Reading the interface of a minibinder for a PadR family regulator

The target is a PadR family transcriptional regulator from Actinomycetospora: MAPGRGAILLTMTTTASRRATGSRARIRDRGQVDAIVLAALADGPLRQDEIADVLRSQVGDALDLPFSRIVPTLHRLQRNRLVSRPSQDPRRYRLTDTGTRSLAARRRAADAFAASLHHLADGGGR

The starting design is a minibinder of 80 residues: SNEELIEAIEEKIESTKEVKKAKKEGKDPEKVKETLAYNVADLEDFKFALDEDEDEDEDEFEEEIKKLLKKLKKLIKSLL

The predicted pose of the binder on its target:
């Protein structure tokens, strides 16, 4: 075996290992943070600490999220009436009907963007 | 970011000051009680938000956040 093949294998192994452990997408855009917090509430009401736990466990391997912004984000979403809290349980946030529709629209837009990006990058599917 | 947390805490300090004024004037006692309950819950959430921030370069904002939380706590306690 030529010496260059061993170096190539070592390089590929190192590169693949680094990508697998350090390739999280950094999410800092306000709209993306809003969408992720809304998505965390899709399966029912949660406290802010539970939202953080869901995000870490479900998408923490893929996304690098600004967890310190969850509370301010929830307050903004509540002001915009996308989430609410009952007065008898004011720690637990839930999607409103408007929040559910907003999440669905954001999901459709994300799907359309991703599909368009892949289509263009793949030469129009030809 | 710590700036967004600071702004959120400051907003609740102002909200609690407005509650204190409304209570002193005898206005809207049910709304006063409800708003206070939300502000109590928010105080607890702010404590968790501070603990969630693991960046060690936050020392310069951490003391400001702790001061604001103490102020909010004192305002809330004065109304309970």
């Amino acid at each position: 075996m030529a010496p260059g093949r061993g170096a190539i294998l070592l390089t590929m192994t190192t590169t693949a290992s680094r990508r697998a452990t350090g390739s999280r997408a950094r999410i800092r855009d306000r709209g993306q943070v809003d969408a992720i917090v809304l998505a965390a509430l899709a399966d029912g009401p949660l406290r802010q600490d539970e939202i953080a736990d869901v995000l870490r466990s479900q998408v923490g391997d893929a996304l690098d999220l600004p967890f310190s912004r969850i509370v301010p984000t929830l307050h903004r979403l509540q002001r915009n009436r996308l989430v609410s809290r009952p007065s008898q349980d004011p720690r637990r946030y839930r999607l409103t009907d408007t929040g559910t529709r907003s999440l669905a629209a954001r999901r459709r837009a994300a799907d359309a963007f991703a599909a368009s990006l892949h289509h263009l990058a793949d030469g129009g599917g030809r | 970011s710590n700036e967004e947390l600071i702004e959120a805490i400051e907003e609740k300090i102002e909200s609690t000051k407005e509650v204190k004024k409304a209570k002193k004037e005898g206005k809207d006692p049910e709304k006063v009680k409800e708003t206070l309950a939300y502000n109590v819950a928010d105080l607890e959430d702010f404590k968790f938000a501070l603990d969630e921030d693991e960046d060690e370069d936050e020392d310069e904002f951490e003391e400001e956040i702790k001061k604001l939380l103490k102020k909010l706590k004192k305002l809330i306690k004065s109304l309970l």

The target's site combines a helical surface, carrying Gln48, Phe67, Ser68, Val71, Pro72 and His75, with a loop that runs through Arg85, Ser87, Pro90 and Arg91. The binder lays its second helix across both, while its first helix adds contacts alongside. All structures and effects here are computed, and none comes from a binding experiment. Each candidate is made from the best design so far, the incumbent, and compared with it. Mutations always refer to the binder.

What does Ala49Val do? Its predicted effect is neutral, so the starting design stays. On the second helix, Ala49 rests against the target's Val71. The larger valine keeps that contact and also reaches target Ser68, but the binder's Asp53 stops touching the same serine, so the change may simply trade one contact for another.

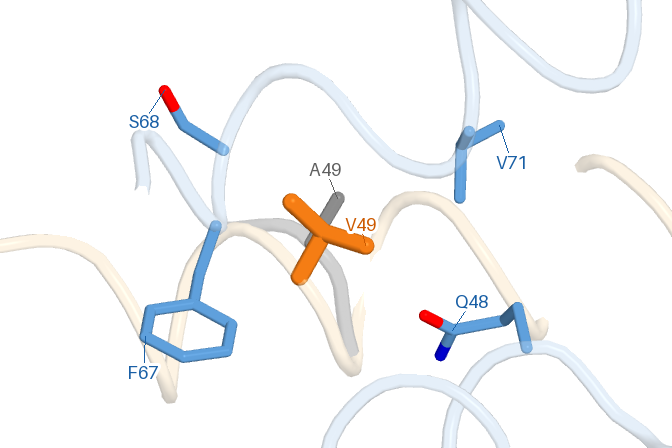
Ala49Val is shown with target Gln48, Phe67, Ser68 and Val71, with the old side chain gray, the new one orange and the target's residues blue. In every panel, a dashed line is a polar contact in that particular model; the discussion ignores those that don't recur across predictions.

How does Phe46Tyr+Glu52Arg fare? The pair makes no appreciable predicted difference and is not kept. Tyr46 preserves the phenylalanine's packing against target Val71 and His75 and adds a hydrogen bond to the histidine. Glu52 forms a salt bridge with target Arg56, whereas Arg52 pairs with target Asp53 and lies against Phe67, at the price of sitting near the like charge of Arg56. The binder's Ala49 also leaves target Val71. This candidate cannot separate the effects of its two mutations.

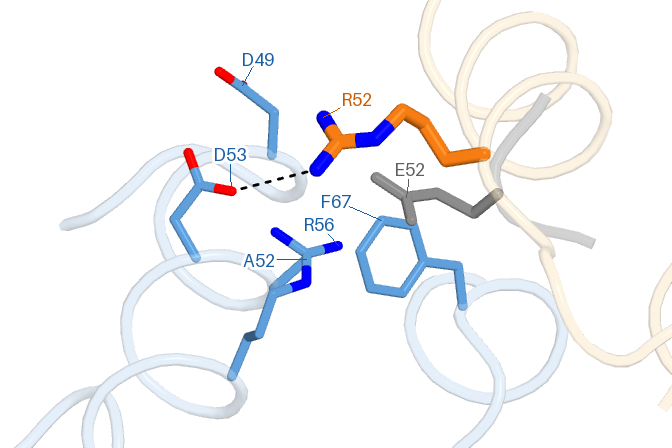
Glu52Arg is shown with target Asp53, Arg56 and Phe67.

What happens with Asp42Thr? The predicted effect is negative. In the middle of the second helix, Asp42 packs against and hydrogen bonds to the target's His75, and forms a salt bridge with its Arg85. With threonine the binder has no reliable placement, so its new contacts are unknown, but an uncharged side chain cannot supply that salt bridge.

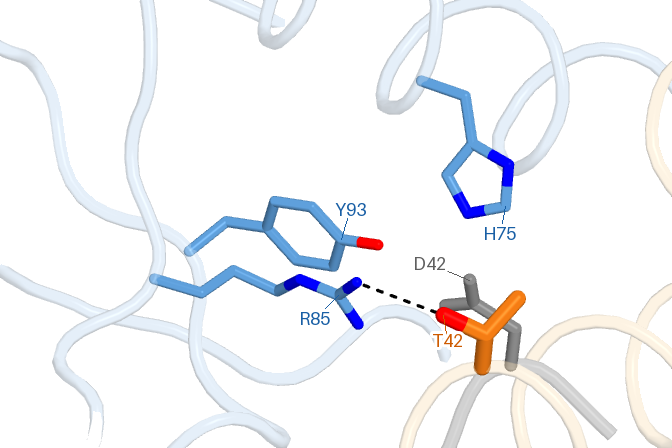
Asp42Thr is shown with target His75, Arg85 and Tyr93.

What about Glu4Asp+Glu34His? This too has a negative predicted effect. Glu4, on the first helix, pairs with target Arg30 and touches Pro72, while Glu34, on the second, leans on target Ser87. The mutant complex is too uncertain to read. A shorter acid at position 4 might struggle to reach the arginine, but either mutation could be responsible.

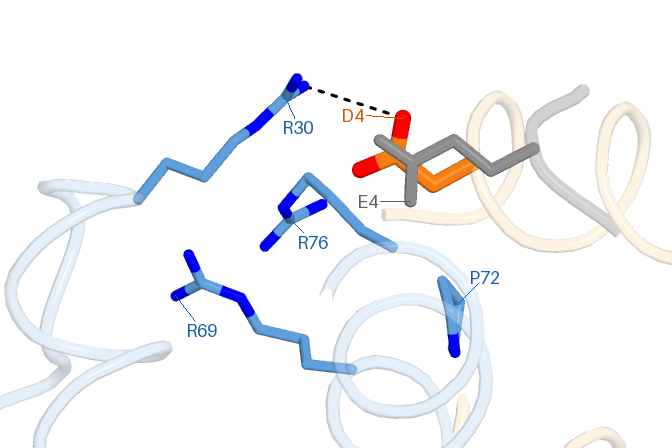
Glu4Asp is shown with target Arg30, Arg69, Pro72 and Arg76.

What follows from Tyr38Gly? The effect is predicted to be negative. Tyr38 lies along the target loop, against Arg85, Pro86, Ser87 and Pro90, and hydrogen bonds to the backbone of Arg85 and Ser87. No trustworthy arrangement emerges for the mutant. Glycine offers no side chain to cover the loop and tends to destabilize helices, and both may matter.

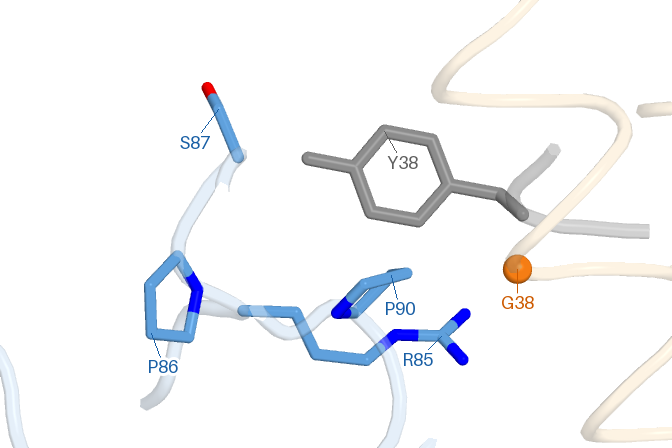
Tyr38Gly is shown with target Arg85, Pro86, Ser87 and Pro90.

How does the design respond to Asp42Tyr? Negatively, according to the prediction. The aspartate's links to target His75 and Arg85 give way to a complex that cannot be modelled with confidence. Tyrosine can form hydrogen bonds, but it is bulky and neutral, and probably a poor substitute for a compact acid.

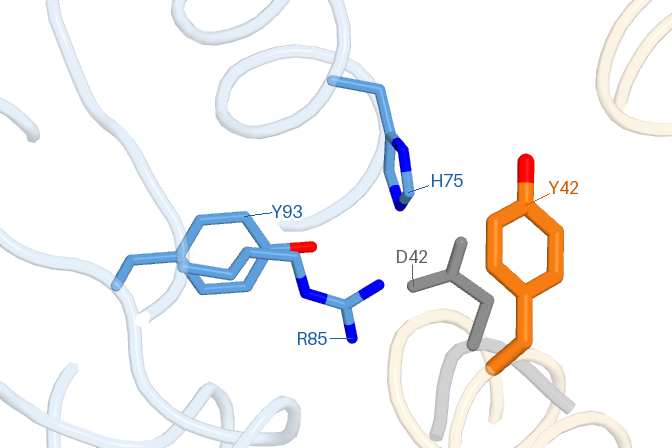
Asp42Tyr is shown with target His75, Arg85 and Tyr93.

And Asp42Phe? Again the predicted effect is negative, and the starting design remains the incumbent. The binder's position is uncertain here as well, but phenylalanine has neither the charge to pair with target Arg85 nor a polar group for His75. With small and large replacements both losing, the carboxylate looks like the feature that counts.

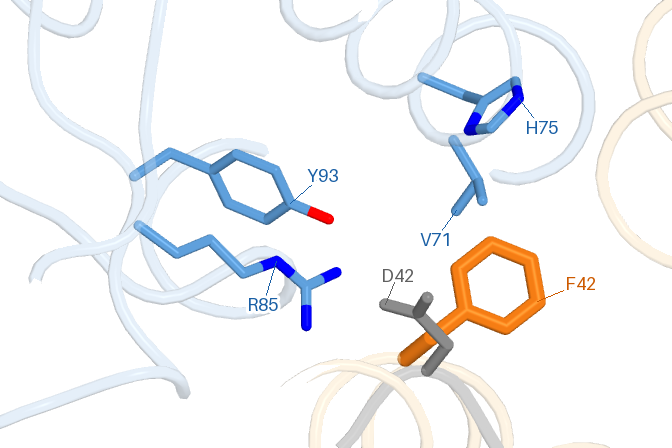
Asp42Phe is shown with target Val71, His75, Arg85 and Tyr93.

What comes of Ser1Met+Glu10Lys? The predicted effect is positive, and this candidate becomes the incumbent. At the binder's tip, Ser1 only grazes target Ser68 and Arg69, and Met1 only grazes Arg69. Position 10, on the first helix, has no persistent target contact as either glutamate or lysine. The contacts do not explain the gain, and neither mutation can take the credit alone.

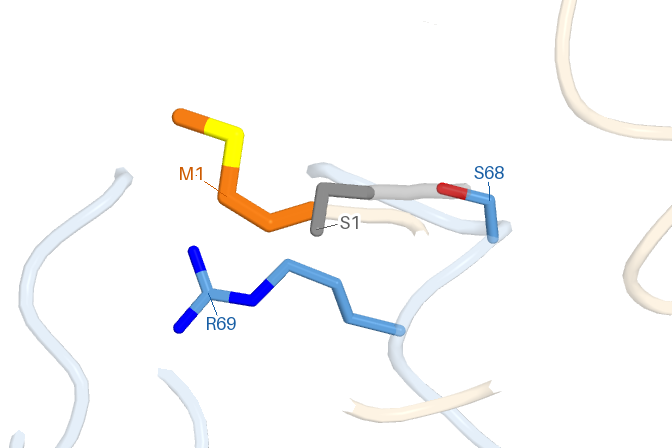
Ser1Met is shown with target Ser68 and Arg69.

Where does Asp42Phe+Glu52Gly lead? To a strongly negative predicted effect. The pair removes Asp42, with its links to target His75 and Arg85, and Glu52, which in this incumbent pairs with target Arg56 and touches Phe67. The resulting complex is too doubtful to interpret. Losing salt bridges at separate points along the helix plausibly compounds the damage, though the glycine's share is unknown.

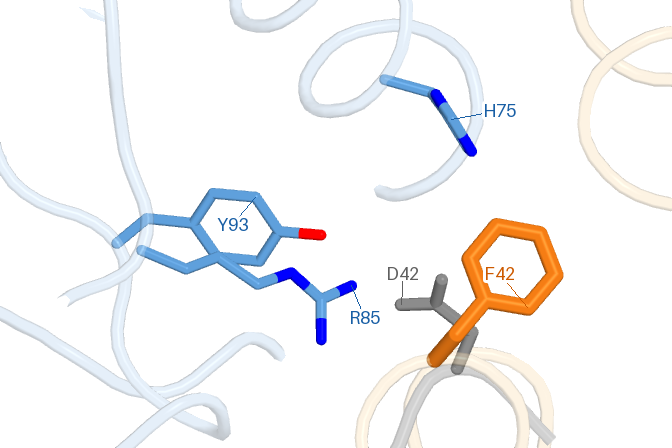
Asp42Phe is shown with target His75, Arg85 and Tyr93.

What does Glu52Arg do by itself? Its predicted effect is strongly positive, and it is carried forward. Arg52 keeps the contact with target Phe67 and switches the salt bridge from target Arg56 to target Asp53, although Arg56 remains close. Elsewhere, binder Asn2 gains a hydrogen bond to target Ser68 and binder Ala8 meets target Pro72, while binder Ala49 leaves target Val71. Arginine's long, positively charged side chain seems to suit this edge of the site. The earlier neutral result may mean that Phe46Tyr masks the benefit, but that candidate also lacks Met1 and Lys10.

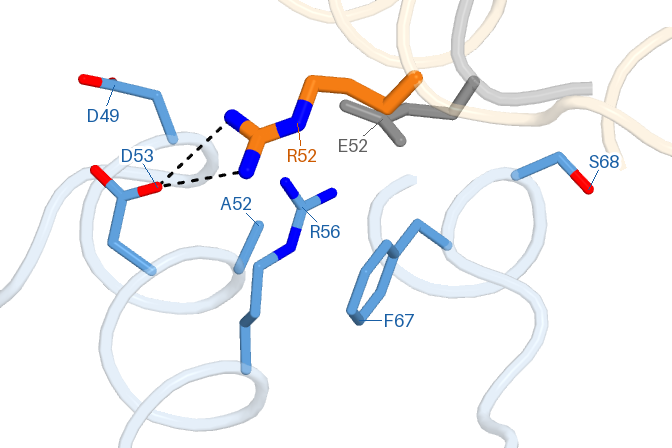
Glu52Arg is shown with target Asp53, Arg56, Phe67 and Ser68.

How does Ala41Ile compare? It comes out negative in the prediction. Both alanine and isoleucine sit against target Pro90 and Arg91, but their neighbors shift. Binder Tyr38 loses its packing on target Ser87, binder Asp42 loses its hydrogen bond to target His75, and the salt bridge with target Arg91 passes from binder Asp45 to Glu44. Binder Asp53 newly touches target Pro66. The branched side chain probably crowds a spot where alanine lets the helix sit close.

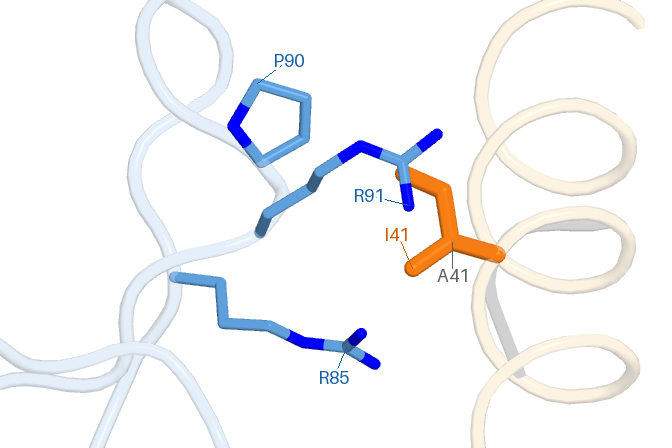
Ala41Ile is shown with target Arg85, Pro90 and Arg91, with the old binder laid onto the new pose.

What is the result of Arg52Met? A negative predicted effect, so arginine stays. Methionine still lies against target Phe67 and avoids the like charge of Arg56, and binder Ala49 regains target Val71. However, the salt bridge to target Asp53 disappears, as does the hydrogen bond from binder Asn2 to target Ser68. A long nonpolar chain apparently does only part of arginine's job.

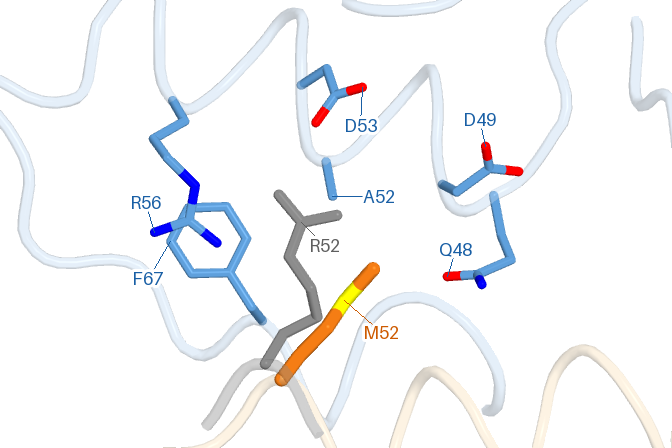
Arg52Met is shown with target Gln48, Asp53, Arg56 and Phe67.

What happens with Glu34Ser+Phe48Arg? The predicted effect is negative, and large. Ser34 gives up the glutamate's contact with target Ser87. Arg48 touches target Asp49, as the phenylalanine does, and adds a salt bridge to it, but also brings positive charge near target Arg91. On the first helix, Glu4 gains packing on target Arg30 but loses a salt bridge to Arg69, and binder Ala8 leaves target Pro72. Repulsion may outweigh the new pairing, a reason to check all the neighbors of any added charge.

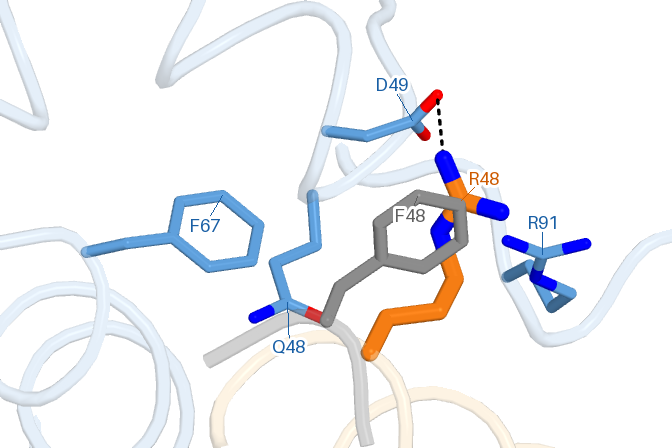
Phe48Arg is shown with target Gln48, Asp49, Phe67 and Arg91.

What does Asp53Val bring? A strongly positive predicted effect, making this the new incumbent. The binder's Asp53 packs against target Phe67 and Ser68, hydrogen bonding to their backbone and to the serine side chain, whereas Val53 merely brushes Ser68. The binder's Asn2, Glu4 and Ala8 also lose their respective links to target Ser68, Arg69 and Pro72. In return, binder Glu34 and Asp45 gain hydrogen bonds to target Ser87 and Gln48, and binder Ala49 returns to target Val71. Releasing the aspartate's hold may let the second helix settle better along its length.

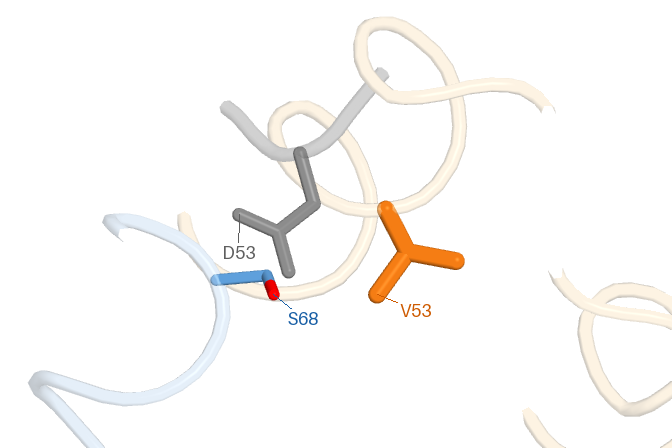
Asp53Val is shown with target Ser68, with the old binder laid onto the new pose.

How does Tyr38Lys fare? Its predicted effect is negative. Of the tyrosine's broad packing and backbone hydrogen bonds on the target loop, lysine retains only contact with Pro90. The binder also loses the Glu34 hydrogen bond to target Ser87, Ala41's contact with target Pro90 and Phe48's with target Asp49. A thin, flexible chain seems unable to support the loop as the ring does.

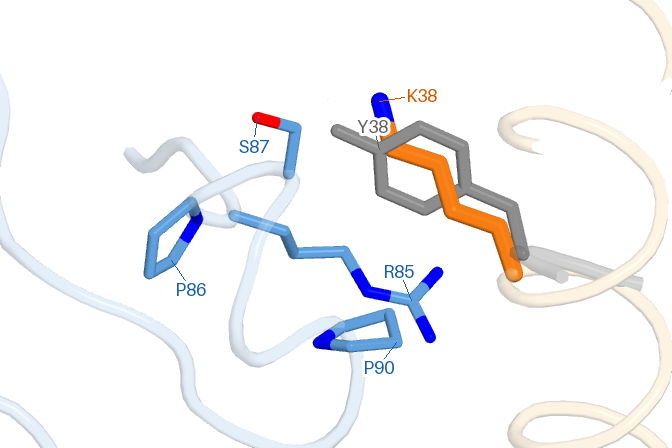
Tyr38Lys is shown with target Arg85, Pro86, Ser87 and Pro90.

What about Glu34Leu+Glu44Asp? The prediction is essentially unchanged, and the incumbent stands. Leu34 touches target Ser87 without the glutamate's hydrogen bond. Glu44 has no stable partner, while Asp44 packs against target Arg91 and forms a salt bridge that binder Asp45 loses. Binder Tyr38 also slips off target Pro86 and Ser87. The gains and losses may roughly cancel.

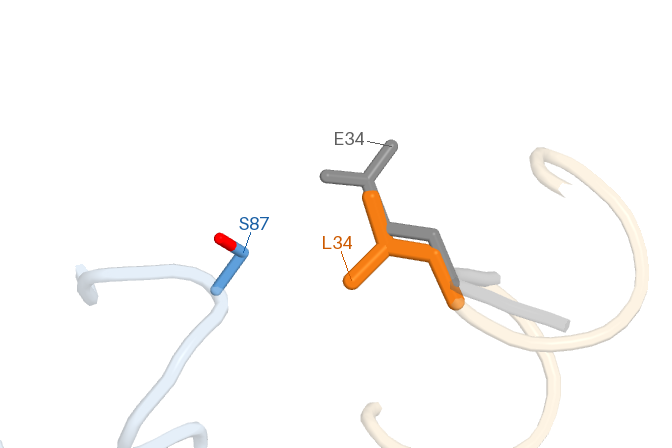
Glu34Leu is shown with target Ser87.

What follows from Tyr38Ser? The effect is predicted to be negative. Serine makes a hydrogen bond to target Arg85, but the ring's packing along the loop is gone, as is the bond from binder Glu34 to target Ser87. Taken with glycine and lysine, this suggests that the position needs tyrosine's broad surface and reach, which a hydroxyl alone cannot replace.

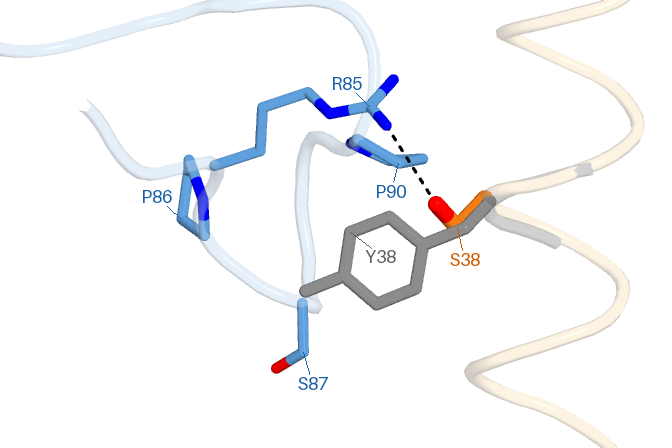
Tyr38Ser is shown with target Arg85, Pro86, Ser87 and Pro90.

What does Glu34Ser do alone? Its predicted effect is neutral, and it is not adopted. Glu34 packs against and hydrogen bonds to target Ser87, while Ser34 makes no lasting contact, so that interaction appears dispensable. This points toward Phe48Arg as the likelier cause of the earlier pair's large loss, although the incumbent differs between the two comparisons.

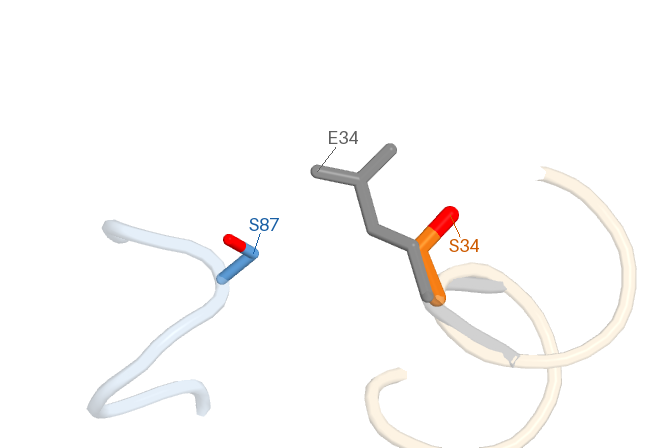
Glu34Ser is shown with target Ser87.

The best design overall carries Ser1Met+Glu10Lys+Glu52Arg+Asp53Val, with a confidently modelled interface and a strongly positive predicted effect relative to the start: MNEELIEAIKEKIESTKEVKKAKKEGKDPEKVKETLAYNVADLEDFKFALDRVEDEDEDEFEEEIKKLLKKLKKLIKSLL

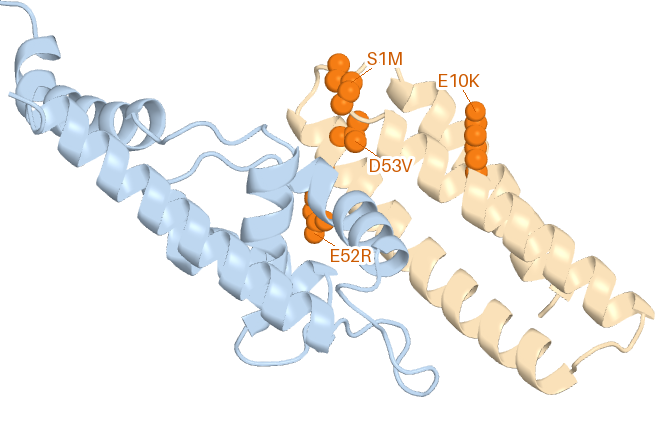
The whole final complex is shown with the target pale blue, the binder pale orange and the side chains that differ from the start as orange spheres.

For this target, the predictions favor a helix anchored by Tyr38 and Asp42. The tyrosine covers the target loop from Arg85 to Pro90 and bonds to its backbone, while the compact acid engages target His75 and Arg85. Between them, a small residue at binder position 41 appears to allow a close fit. Further along, binder Asp45 links target Gln48 and Arg91, binder Phe46 and Ala49 cover target Val71, and binder Phe48 rests on target Gln48 and Asp49. From the first helix, Glu4 pairs with target Arg30 and Arg76, and Glu11 with target Arg79.

At the far end of the second helix, the predictions favor arginine at 52 and valine over aspartate at 53. In the final model, Arg52 hydrogen bonds to target Gln48 and lies against Phe67 and Ser68, so its value may not depend on its earlier salt bridge, and binder Glu56 supplies the hydrogen bonds to target Ser68. Met1 and Lys10 are favored as a pair, for no evident structural reason. Position 34 tolerates serine, and position 49 valine. The changes to avoid, on these predictions, are removing the ring at 38, adding bulk at 41, replacing the acid at 42 with a neutral residue, putting methionine in place of Arg52 and, probably, placing a positive charge at 48 beside the target's Arg91.